The target is the DUF3168 domain-containing protein from unclassified Maricaulis: MSLPETHVREAITHMLEVSAEARSLFGSPLRLADAPGQRLAFPYLGWGRVQCRDRAAPDLDLIEVRQDLLVWDREDQIHQLTGQLRQILRRGTLPDLSPWVMMSLLPVFTDSFQTRRPQIRRGLIRFRALIASQEDIPT
The starting binder is a nanobody, with residues numbered sequentially along the chain shown: EVQLQASGGGLVQAGGSLRLSCAASRSLLDFMYMGWYRQAPGKQRELVASISKFGIADYPDSVKGRFAISRDNAENTVYLQMNSLKPEDTAVYYCNTQNFGGRQFWGQGTQVTVSS

The two are predicted to dock like this:
Amino acid sequence: MSLPETHVREAITHMLEVSAEARSLFGSPLRLADAPGQRLAFPYLGWGRVQCRDRAAPDLDLIEVRQDLLVWDREDQIHQLTGQLRQILRRGTLPDLSPWVMMSLLPVFTDSFQTRRPQIRRGLIRFRALIASQEDIPT
Amino acid sequence: EVQLQASGGGLVQAGGSLRLSCAASRSLLDFMYMGWYRQAPGKQRELVASISKFGIADYPDSVKGRFAISRDNAENTVYLQMNSLKPEDTAVYYCNTQNFGGRQFWGQGTQVTVSS
């Protein structure tokens, strides 16, 4: 049984994979950290906090997912890189996620943070997704 | 738990061909990437071919045009067709998958030996 947050990650990775700009920045296969503290070549991506909330209506099961996408790079590159990443994902086409329909996927917050290494920063883009079951959508 | 079973290695003369197979214990649709890496004695493991869930394949220049990755989602199997083999292709070849969280899974290696 797939979880709705898994489909959010799949949608985001799809939009990156089909983007030549994203593959140039993050490699192919994408440099995606599996765990905190994993060391990959810069720049690289990782998943941050995820939150799911039910937004059920009488005839429609909606799930709100908030998913953080993290990026690490050198300090003088991070703001431009985070902005490029946001634009790639704002312009991306969502994949087929049956039996779920992603009604929206929007960046709602962007920030950057110092790391314990002074020349390395962590960028954050928070996405808000609204997901419905395909059975609730007219065909 | 993901199990990957690689097969198809062997001894071949330079210029020959081999086809490697990797059977997965679950649907290939669960993975973002499926691929092949190789490791020669005394060298680091290197990517040989990858194919994404969405059908995009990538190869390093050392094998581009000679190797082709493909998949059969109904059989949960990934293939590597290796043509125009050279002695420097001699290595242990490993099947690899990566899920959408970035976690990687590895099969047992299969030896490919290319004689001159």
């Amino acid at each position: 049984m797939s979880l709705p947050e898994t489909h959010v990650r799949e949608a985001i990775t799809h939009m990156l994979e089909v983007s030549a700009e994203a593959r140039s920045l993050f490699g192919s296969p994408l440099r995606l950290a599996d765990a905190p503290g994993q060391r990959l070549a810069f720049p690289y991506l990782g998943w941050g906090r995820v939150q799911c909330r039910d937004r059920a209506a009488p005839d429609l099961d909606l799930i709100e997912v908030r998913q953080d996408l993290l990026v690490w790079d050198r300090e003088d590159q991070i703001h431009q890189l985070t902005g490029q990443l946001r634009q790639i994902l704002r312009r991306g086409t969502l994949p087929d996620l049956s039996p779920w329909v992603m009604m929206s996927l929007l960046p709602v917050f962007t920030d950057s943070f110092q790391t314990r290494r002074p020349q390395i920063r962590r960028g954050l883009i928070r996405f808000r997704a609204l997901i419905a079951s395909q059975e609730d959508i007219p065909t | 738990e993901v199990q990957l079973q690689a097969s198809g290695g062997g001894l071949v003369q330079a210029g020959g061909s081999l086809r490697l197979s990797c059977a997965a214990s679950r649907s290939l649709l669960d993975f973002m990437y499926m691929g092949w890496y190789r490791q020669a004695p005394g060298k680091q493991r290197e990517l040989v071919a990858s194919i994404s869930k969405f059908g995009i394949a990538d190869y390093p220049d050392s094998v581009k045009g000679r190797f082709a990755i493909s998949r059969d989602n109904a059989e949960n199997t990934v293939y590597l067709q290796m043509n125009s083999l050279k002695p420097e292709d001699t290595a242990v070849y490993y099947c690899n998958t990566q899920n959408f969280g970035g976690r990687q899974f590895w099969g047992q290696g299969t030896q490919v030996t290319v004689s001159s």
Every complex and every outcome described here was computed by a structure prediction model; no binding was measured in an assay.

The first candidate carried two swaps, Phe54→Glu in CDR2 and Phe100→Met in CDR3. Together they were expected to hurt binding badly, and the starting design remained the incumbent. There, the binder's Phe54 packed on the target's His14, while Phe100 packed on Glu10 and Thr13 and made a backbone hydrogen bond to Trp47. The model could not place either replacement with confidence. Glu54 would bring negative charge towards a helix that already carries Glu10 and Glu17, which may be part of the problem, but the pair doesn't show which swap did the damage.

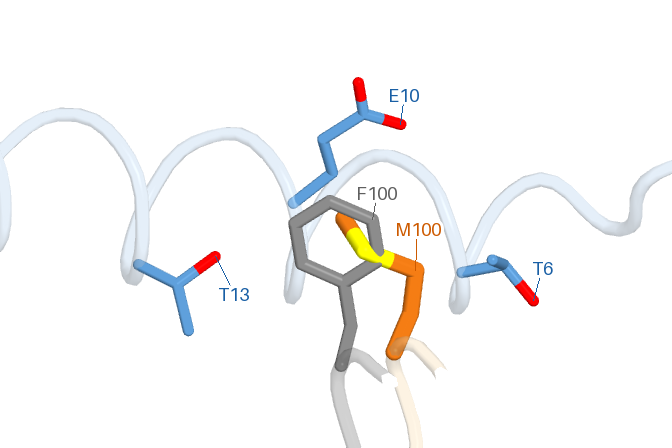
Phe100→Met, with the variant laid onto the earlier design's pose; old side chain gray, new one orange, and target residues Thr6, Glu10 and Thr13 blue. Here and below, any dashes link polar atoms that lie close in one sampled model; only those that persist from model to model count as bonds in the text.

The next candidate changed one CDR2 residue, Ser50→Asn. Predicted affinity fell plainly, so the incumbent stayed. Ser50 had packed on the target's Pro29, and Asn50 had no reliable placement there. Asn is both larger and more polar than Ser, so it probably suited the spot beside a proline less well.

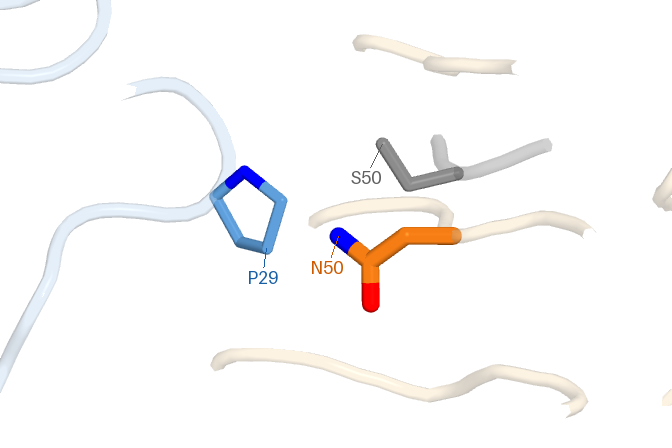
Ser50→Asn, shown with target residue Pro29.

In CDR1, the swap was Tyr33→Leu. It was predicted to destabilize the complex by a large margin and was dropped. Tyr33 had been a busy residue: it hydrogen-bonded to Glu17 and to the backbone of Leu30, and it packed on Glu17, Pro29 and Leu30. Leu33 could not be positioned with confidence. Leu is greasy but has neither ring nor hydroxyl, so it could not be expected to cover both the packing and the polar contacts.

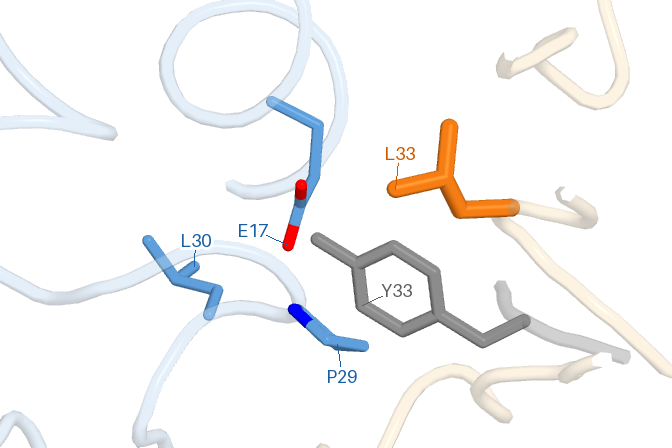
Tyr33→Leu, shown with target residues Glu17, Pro29 and Leu30.

Asp58→Trp, in CDR2, came next. Predicted affinity was essentially unchanged, and the incumbent was kept. Asp58 had hydrogen-bonded to the target's Ser28; Trp58 packed on that serine instead, and the binder's Gln98 gained a hydrogen bond to the backbone of Leu32. A plausible reading is that the new contacts roughly paid for the lost one.

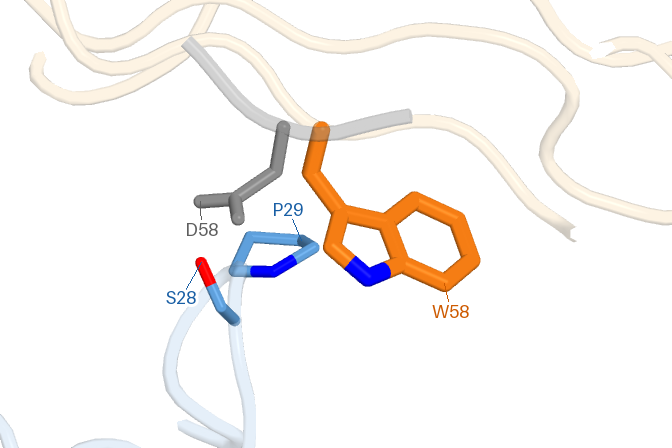
Asp58→Trp, shown with target residues Ser28 and Pro29.

The following candidate paired Phe54→Val in CDR2 with Gln98→Phe in CDR3. Its predicted affinity was far lower, and neither swap was carried forward. Phe54 had packed on His14, and Gln98 had only grazed Pro29, Leu30 and Leu32. Neither new residue was placed reliably. Val is smaller than Phe and has no ring to set against His14, which may have mattered, though the contribution of Phe98 cannot be separated out.

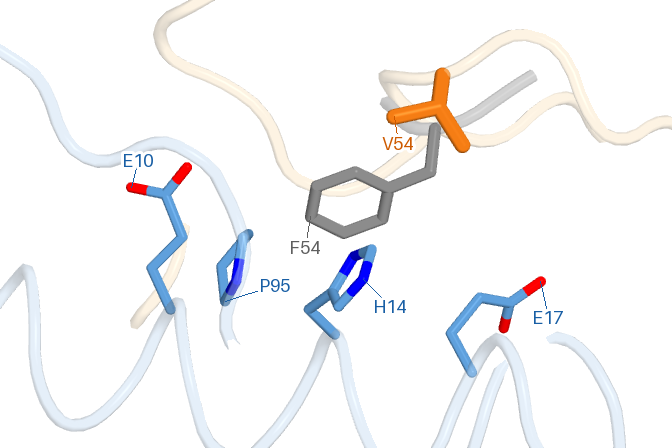
Phe54→Val, with the variant laid onto the earlier design's pose, shown with target residues Glu10, His14, Glu17 and Pro95.

Position 33 was then changed again, this time Tyr33→Arg. The swap was expected to hurt severely, leaving the incumbent in place. On charge alone, Arg might look attractive beside the target's Glu17, yet no trustworthy position emerged for it. The likely lesson is that a positive charge does not stand in for the ring and hydroxyl of Tyr, which had served Glu17, Pro29 and Leu30 together.

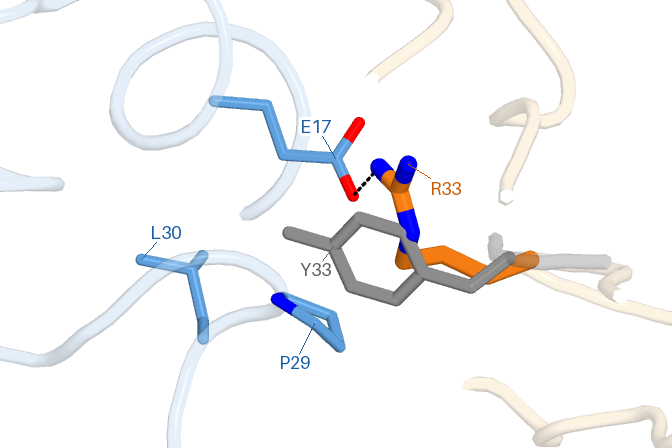
Tyr33→Arg, shown with target residues Glu17, Pro29 and Leu30.

Another candidate tried Tyr33→His. Here too predicted affinity dropped sharply, and Tyr33 was retained. His keeps an aromatic ring and some polarity, but the model was unsure where it went. It is smaller than Tyr and has no hydroxyl, so it may simply reach too little of the surface formed by Glu17, Pro29 and Leu30.

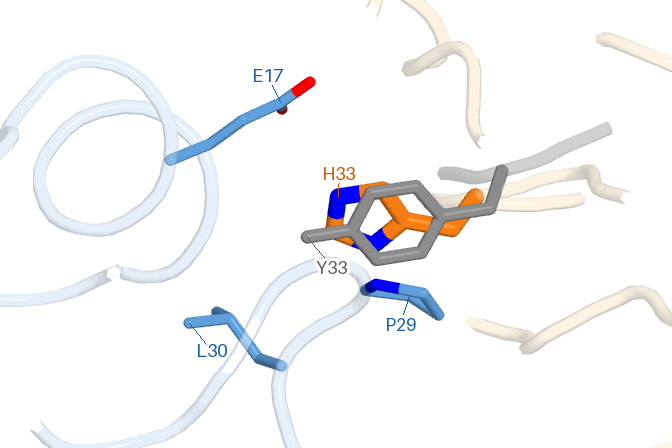
Tyr33→His, shown with target residues Glu17, Pro29 and Leu30.

Gly101→His, in CDR3, was the next swap. It was predicted to stabilize the complex, a plain gain, and this candidate became the incumbent. Gly101 had made only marginal contact with Arg9, Leu32, Ala33, Asp34 and Trp47. His101 hydrogen-bonded to the target's Arg9 and packed against it. Glycine has no side chain to offer, so the gain probably came from filling that spot with a ring that can also hydrogen-bond.

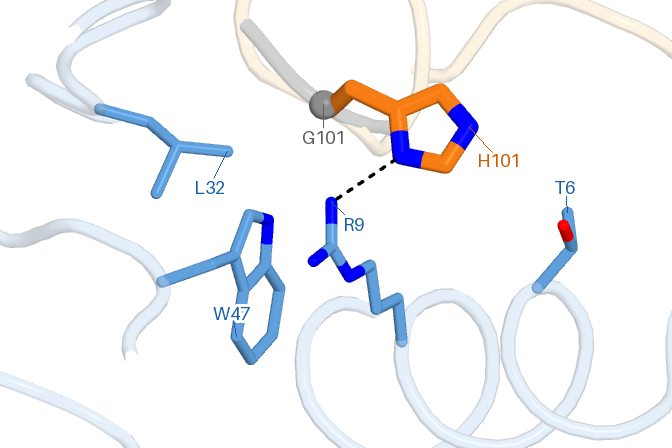
Gly101→His, shown with target residues Thr6, Arg9, Leu32 and Trp47.

With His101 now in place, Tyr33→Arg was tested once more. Predicted affinity was again far lower, and the incumbent held. Tyr33 still had its full set of contacts with Glu17, Pro29 and Leu30, and Arg33 still had no dependable pose. The new contact at Arg9 evidently did not make up for losing Tyr33, in keeping with the idea that charge is a poor substitute there.

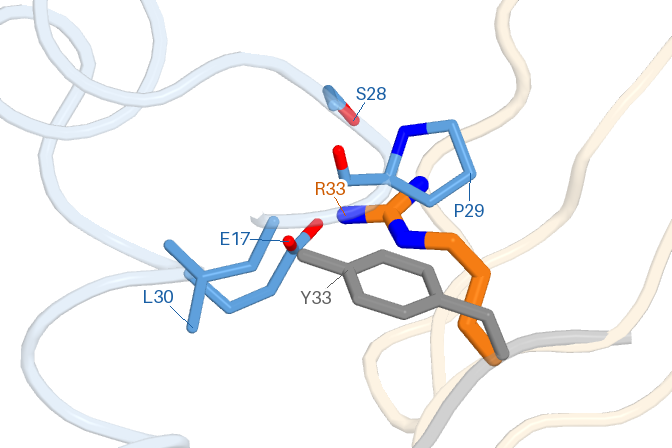
Tyr33→Arg, with the variant laid onto the earlier design's pose, shown with target residues Glu17, Ser28, Pro29 and Leu30.

Two neighbouring contacts changed together in the next candidate: Tyr33→Trp and Ser50→Ala. The combination was predicted to destabilize the complex strongly and went no further. Tyr33 had bridged Glu17, Pro29 and Leu30, with Ser50 beside it on Pro29; the model settled on no clear position for Trp33 or Ala50. Trp is aromatic but bulkier than Tyr and lacks its hydroxyl, a possible reason, although the Ala swap may have contributed.

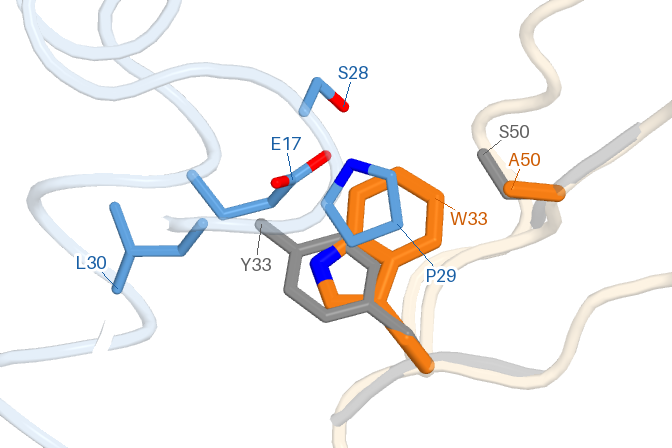
Tyr33→Trp and Ser50→Ala, with the variant laid onto the earlier design's pose, shown with target residues Glu17, Ser28, Pro29 and Leu30.

Tyr33→Arg returned alongside Phe100→His. Predicted affinity fell heavily, and the incumbent was unchanged. Neither residue could be placed with confidence where Tyr33 had met Glu17, Pro29 and Leu30 and Phe100 had packed on Glu10 and Thr13. Since Arg33 had done as badly by itself, it may account for much of the loss; the effect of His100 remains unknown.

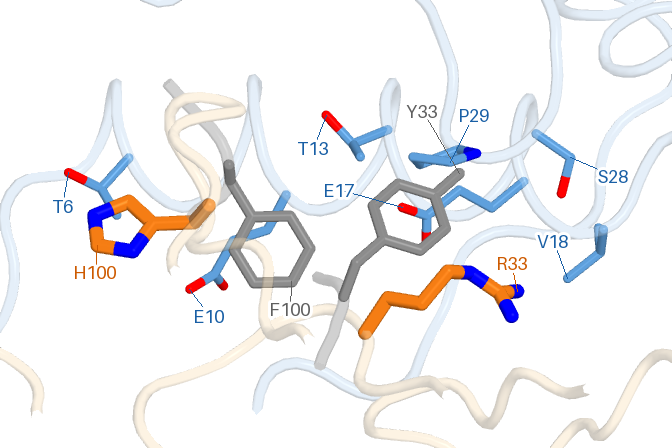
Tyr33→Arg and Phe100→His, shown with target residues Thr6, Glu10, Thr13, Glu17, Val18, Ser28 and Pro29.

The next candidate stayed within CDR3, with Phe100→Trp and Arg103→Lys. Its predicted affinity was plainly lower, so both swaps were discarded. Trp100 kept its packing on Glu10 but lost that on Thr13, and its backbone hydrogen bond moved from Trp47 to Thr13. Lys103 still packed on Asp34, as Arg103 had. Elsewhere, Phe54 gained packing on Val18, and His101 a backbone hydrogen bond to Trp47. Trp may be too large to sit as well as Phe against Thr13, but the two swaps were not tested apart.

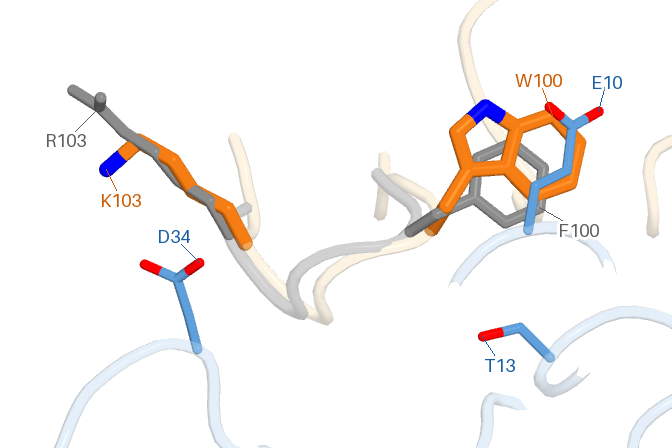
Phe100→Trp and Arg103→Lys, shown with target residues Glu10, Thr13 and Asp34.

Then came Phe54→His with Phe100→Tyr. Predicted affinity rose plainly, and the pair was carried forward in a new incumbent. Phe54 had packed on His14 and Glu17; His54 packed on both and on Val18, and hydrogen-bonded to His14 and Glu17. Tyr100 kept the packing on Glu10 and Thr13, while its backbone hydrogen bond moved from Trp47 to Thr13. Around them, Met32 gained His14, Ile56 exchanged Glu17 for Arg23, His101 gained a backbone hydrogen bond to Trp47, and Tyr33 lost its hydrogen bond to Glu17. The added polar contacts of His54 are a reasonable explanation, but the swaps came together and neither can claim the gain.

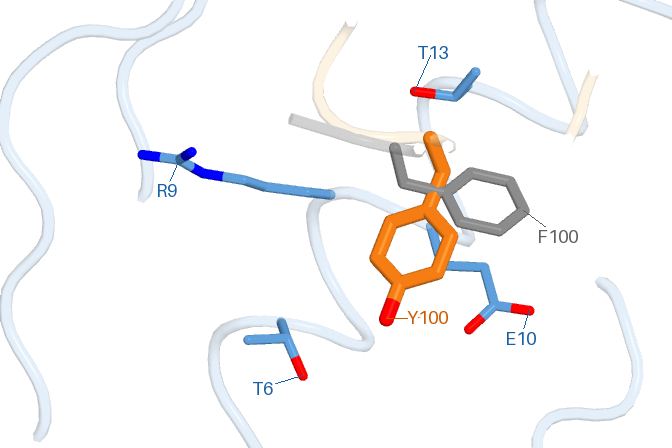
Phe100→Tyr, shown with target residues Thr6, Arg9, Glu10 and Thr13.

Met32→Tyr in CDR1 and Gly102→Arg in CDR3 were combined next. This candidate was expected to bind far more weakly, and the incumbent stood. Met32 had packed on Thr13, His14 and Glu17, while Gly102 had lightly touched Leu32 and Asp34. Neither replacement had a pose worth interpreting, so the contacts do not explain the loss or divide it between the swaps.

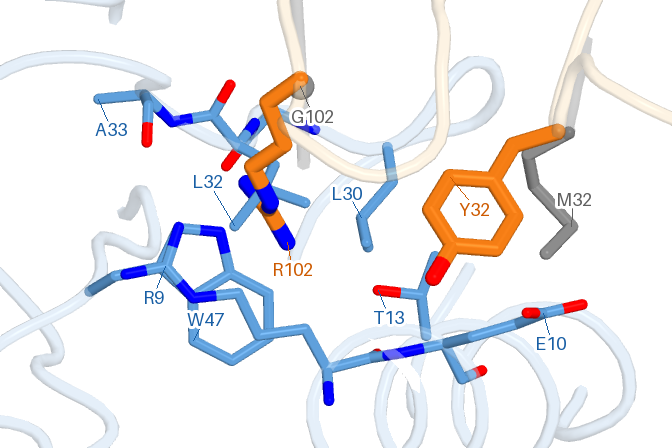
Met32→Tyr and Gly102→Arg, with the variant laid onto the earlier design's pose, shown with target residues Arg9, Glu10, Thr13, Leu30, Arg31, Leu32, Ala33 and Trp47.

Another pair followed: Tyr33→Gln and Tyr100→Pro. Predicted affinity was again much lower, and neither was kept. Tyr33 had been packing on Glu17, Pro29 and Leu30 and hydrogen-bonding to the backbone of Leu30; Tyr100 had been packing on Glu10 and Thr13. The model was confident of neither newcomer. Both swaps gave up an aromatic ring, which probably cost packing on two sides of the interface at once.

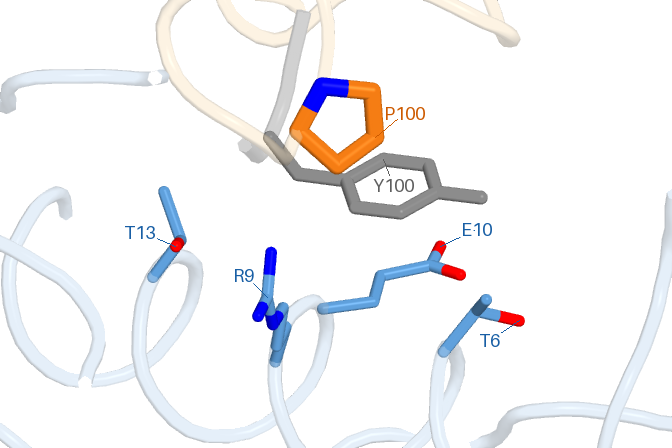
Tyr100→Pro, with the variant laid onto the earlier design's pose, shown with target residues Thr6, Arg9, Glu10 and Thr13.

Met32→Tyr was then examined alone. It was predicted to destabilize the complex severely, and Met32 stayed. This time the new residue was clearly placed: Tyr32 packed on Thr13 and Pro29 and hydrogen-bonded to the backbone of Leu30, no longer packing on His14 or Glu17. Tyr33 lost its packing on Glu17 and Leu30 and its own hydrogen bond to the Leu30 backbone. New hydrogen bonds from Gln98 to the Leu32 backbone, from the backbone of Tyr100 to Trp47, and from His101 to Thr6 did not compensate. It looks as though Tyr32 displaced Tyr33 from Leu30.

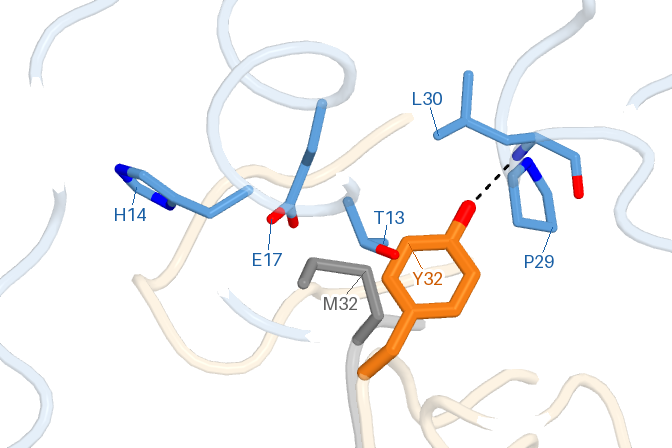
Met32→Tyr, shown with target residues Thr13, His14, Glu17, Pro29 and Leu30.

The next candidate joined Met32→Tyr to Tyr100→Phe. Predicted affinity was plainly higher than the incumbent's, and both swaps were adopted. Tyr32 now hydrogen-bonded to Glu10 and packed on Glu10, Thr13, His14 and Glu17. Phe100 packed on Thr6 and Arg9 as well as Glu10 and Thr13, keeping its backbone hydrogen bond to Thr13. Lys53 and His54 gained backbone hydrogen bonds to Glu17, though His54 let go of His14 and Tyr33 lost its bond to the Leu30 backbone. With Tyr32 present, Phe100 was thus much the better partner than Tyr100; perhaps losing the hydroxyl at 100 eased the fit of two aromatic residues along the same helix.

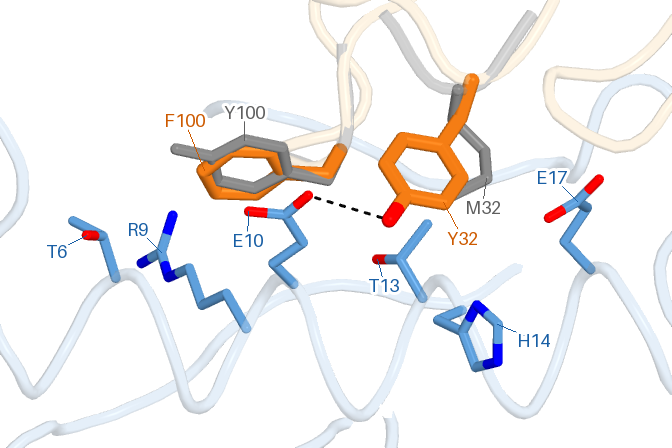
Met32→Tyr and Tyr100→Phe, shown with target residues Thr6, Arg9, Glu10, Thr13, His14 and Glu17.

That candidate was the best of the run, with a predicted affinity far higher than the starting design's. It differs from the start by Met32→Tyr, Phe54→His and Gly101→His, position 100 having gone from Phe to Tyr and back: EVQLQASGGGLVQAGGSLRLSCAASRSLLDFYYMGWYRQAPGKQRELVASISKHGIADYPDSVKGRFAISRDNAENTVYLQMNSLKPEDTAVYYCNTQNFHGRQFWGQGTQVTVSS

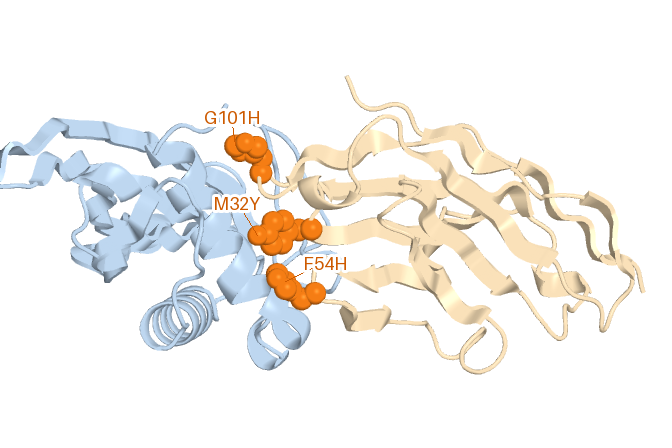
The whole final complex, with the target pale blue, the binder pale orange, and the side chains that differ from the start as orange spheres.

Taken together, the predictions favor a binder that sets aromatic and hydrogen-bonding side chains against the target's helix from Thr6 to Glu17 and covers the neighbouring loop around Pro29 and Leu30. Tyr33 is the clearest requirement. Leu, Arg and His each failed there alone, and Trp and Gln failed in pairs. Its hydrogen bonds were lost along the way while its packing on Glu17, Pro29 and Leu30 remained, so the packing may matter more than the hydroxyl.

Position 100 favors a flat aromatic residue on Glu10 and Thr13. Phe is preferred when Tyr32 is present; Met, His, Trp and Pro all appeared in losing pairs, so their individual costs are uncertain. Tyr32 is worth having only in the right company: it was harmful beside Tyr100 and part of a gain beside Phe100. Position 101 wants His, which reaches Arg9 where Gly could not. At 54, His suits Glu17, though its benefit was never separated from the swap at 100; Glu and Val fared badly there, also in pairs.

Near Pro29, small Ser50 is the safe choice, since Asn was predicted to hurt and Ala was tried only beside a damaging change at 33. Lys53, which pairs with Glu10, and Arg103, which packs on Asp34, put positive charge opposite acidic residues and are sensible to keep, although Lys53 was never varied and Arg103 only in a pair. Position 58 seems tolerant, as Trp did about as well as Asp in the starting design. Above all, the predictions advise against trading away Tyr33 for charge or for plain grease, and against judging an aromatic swap on this helix without considering its aromatic neighbour.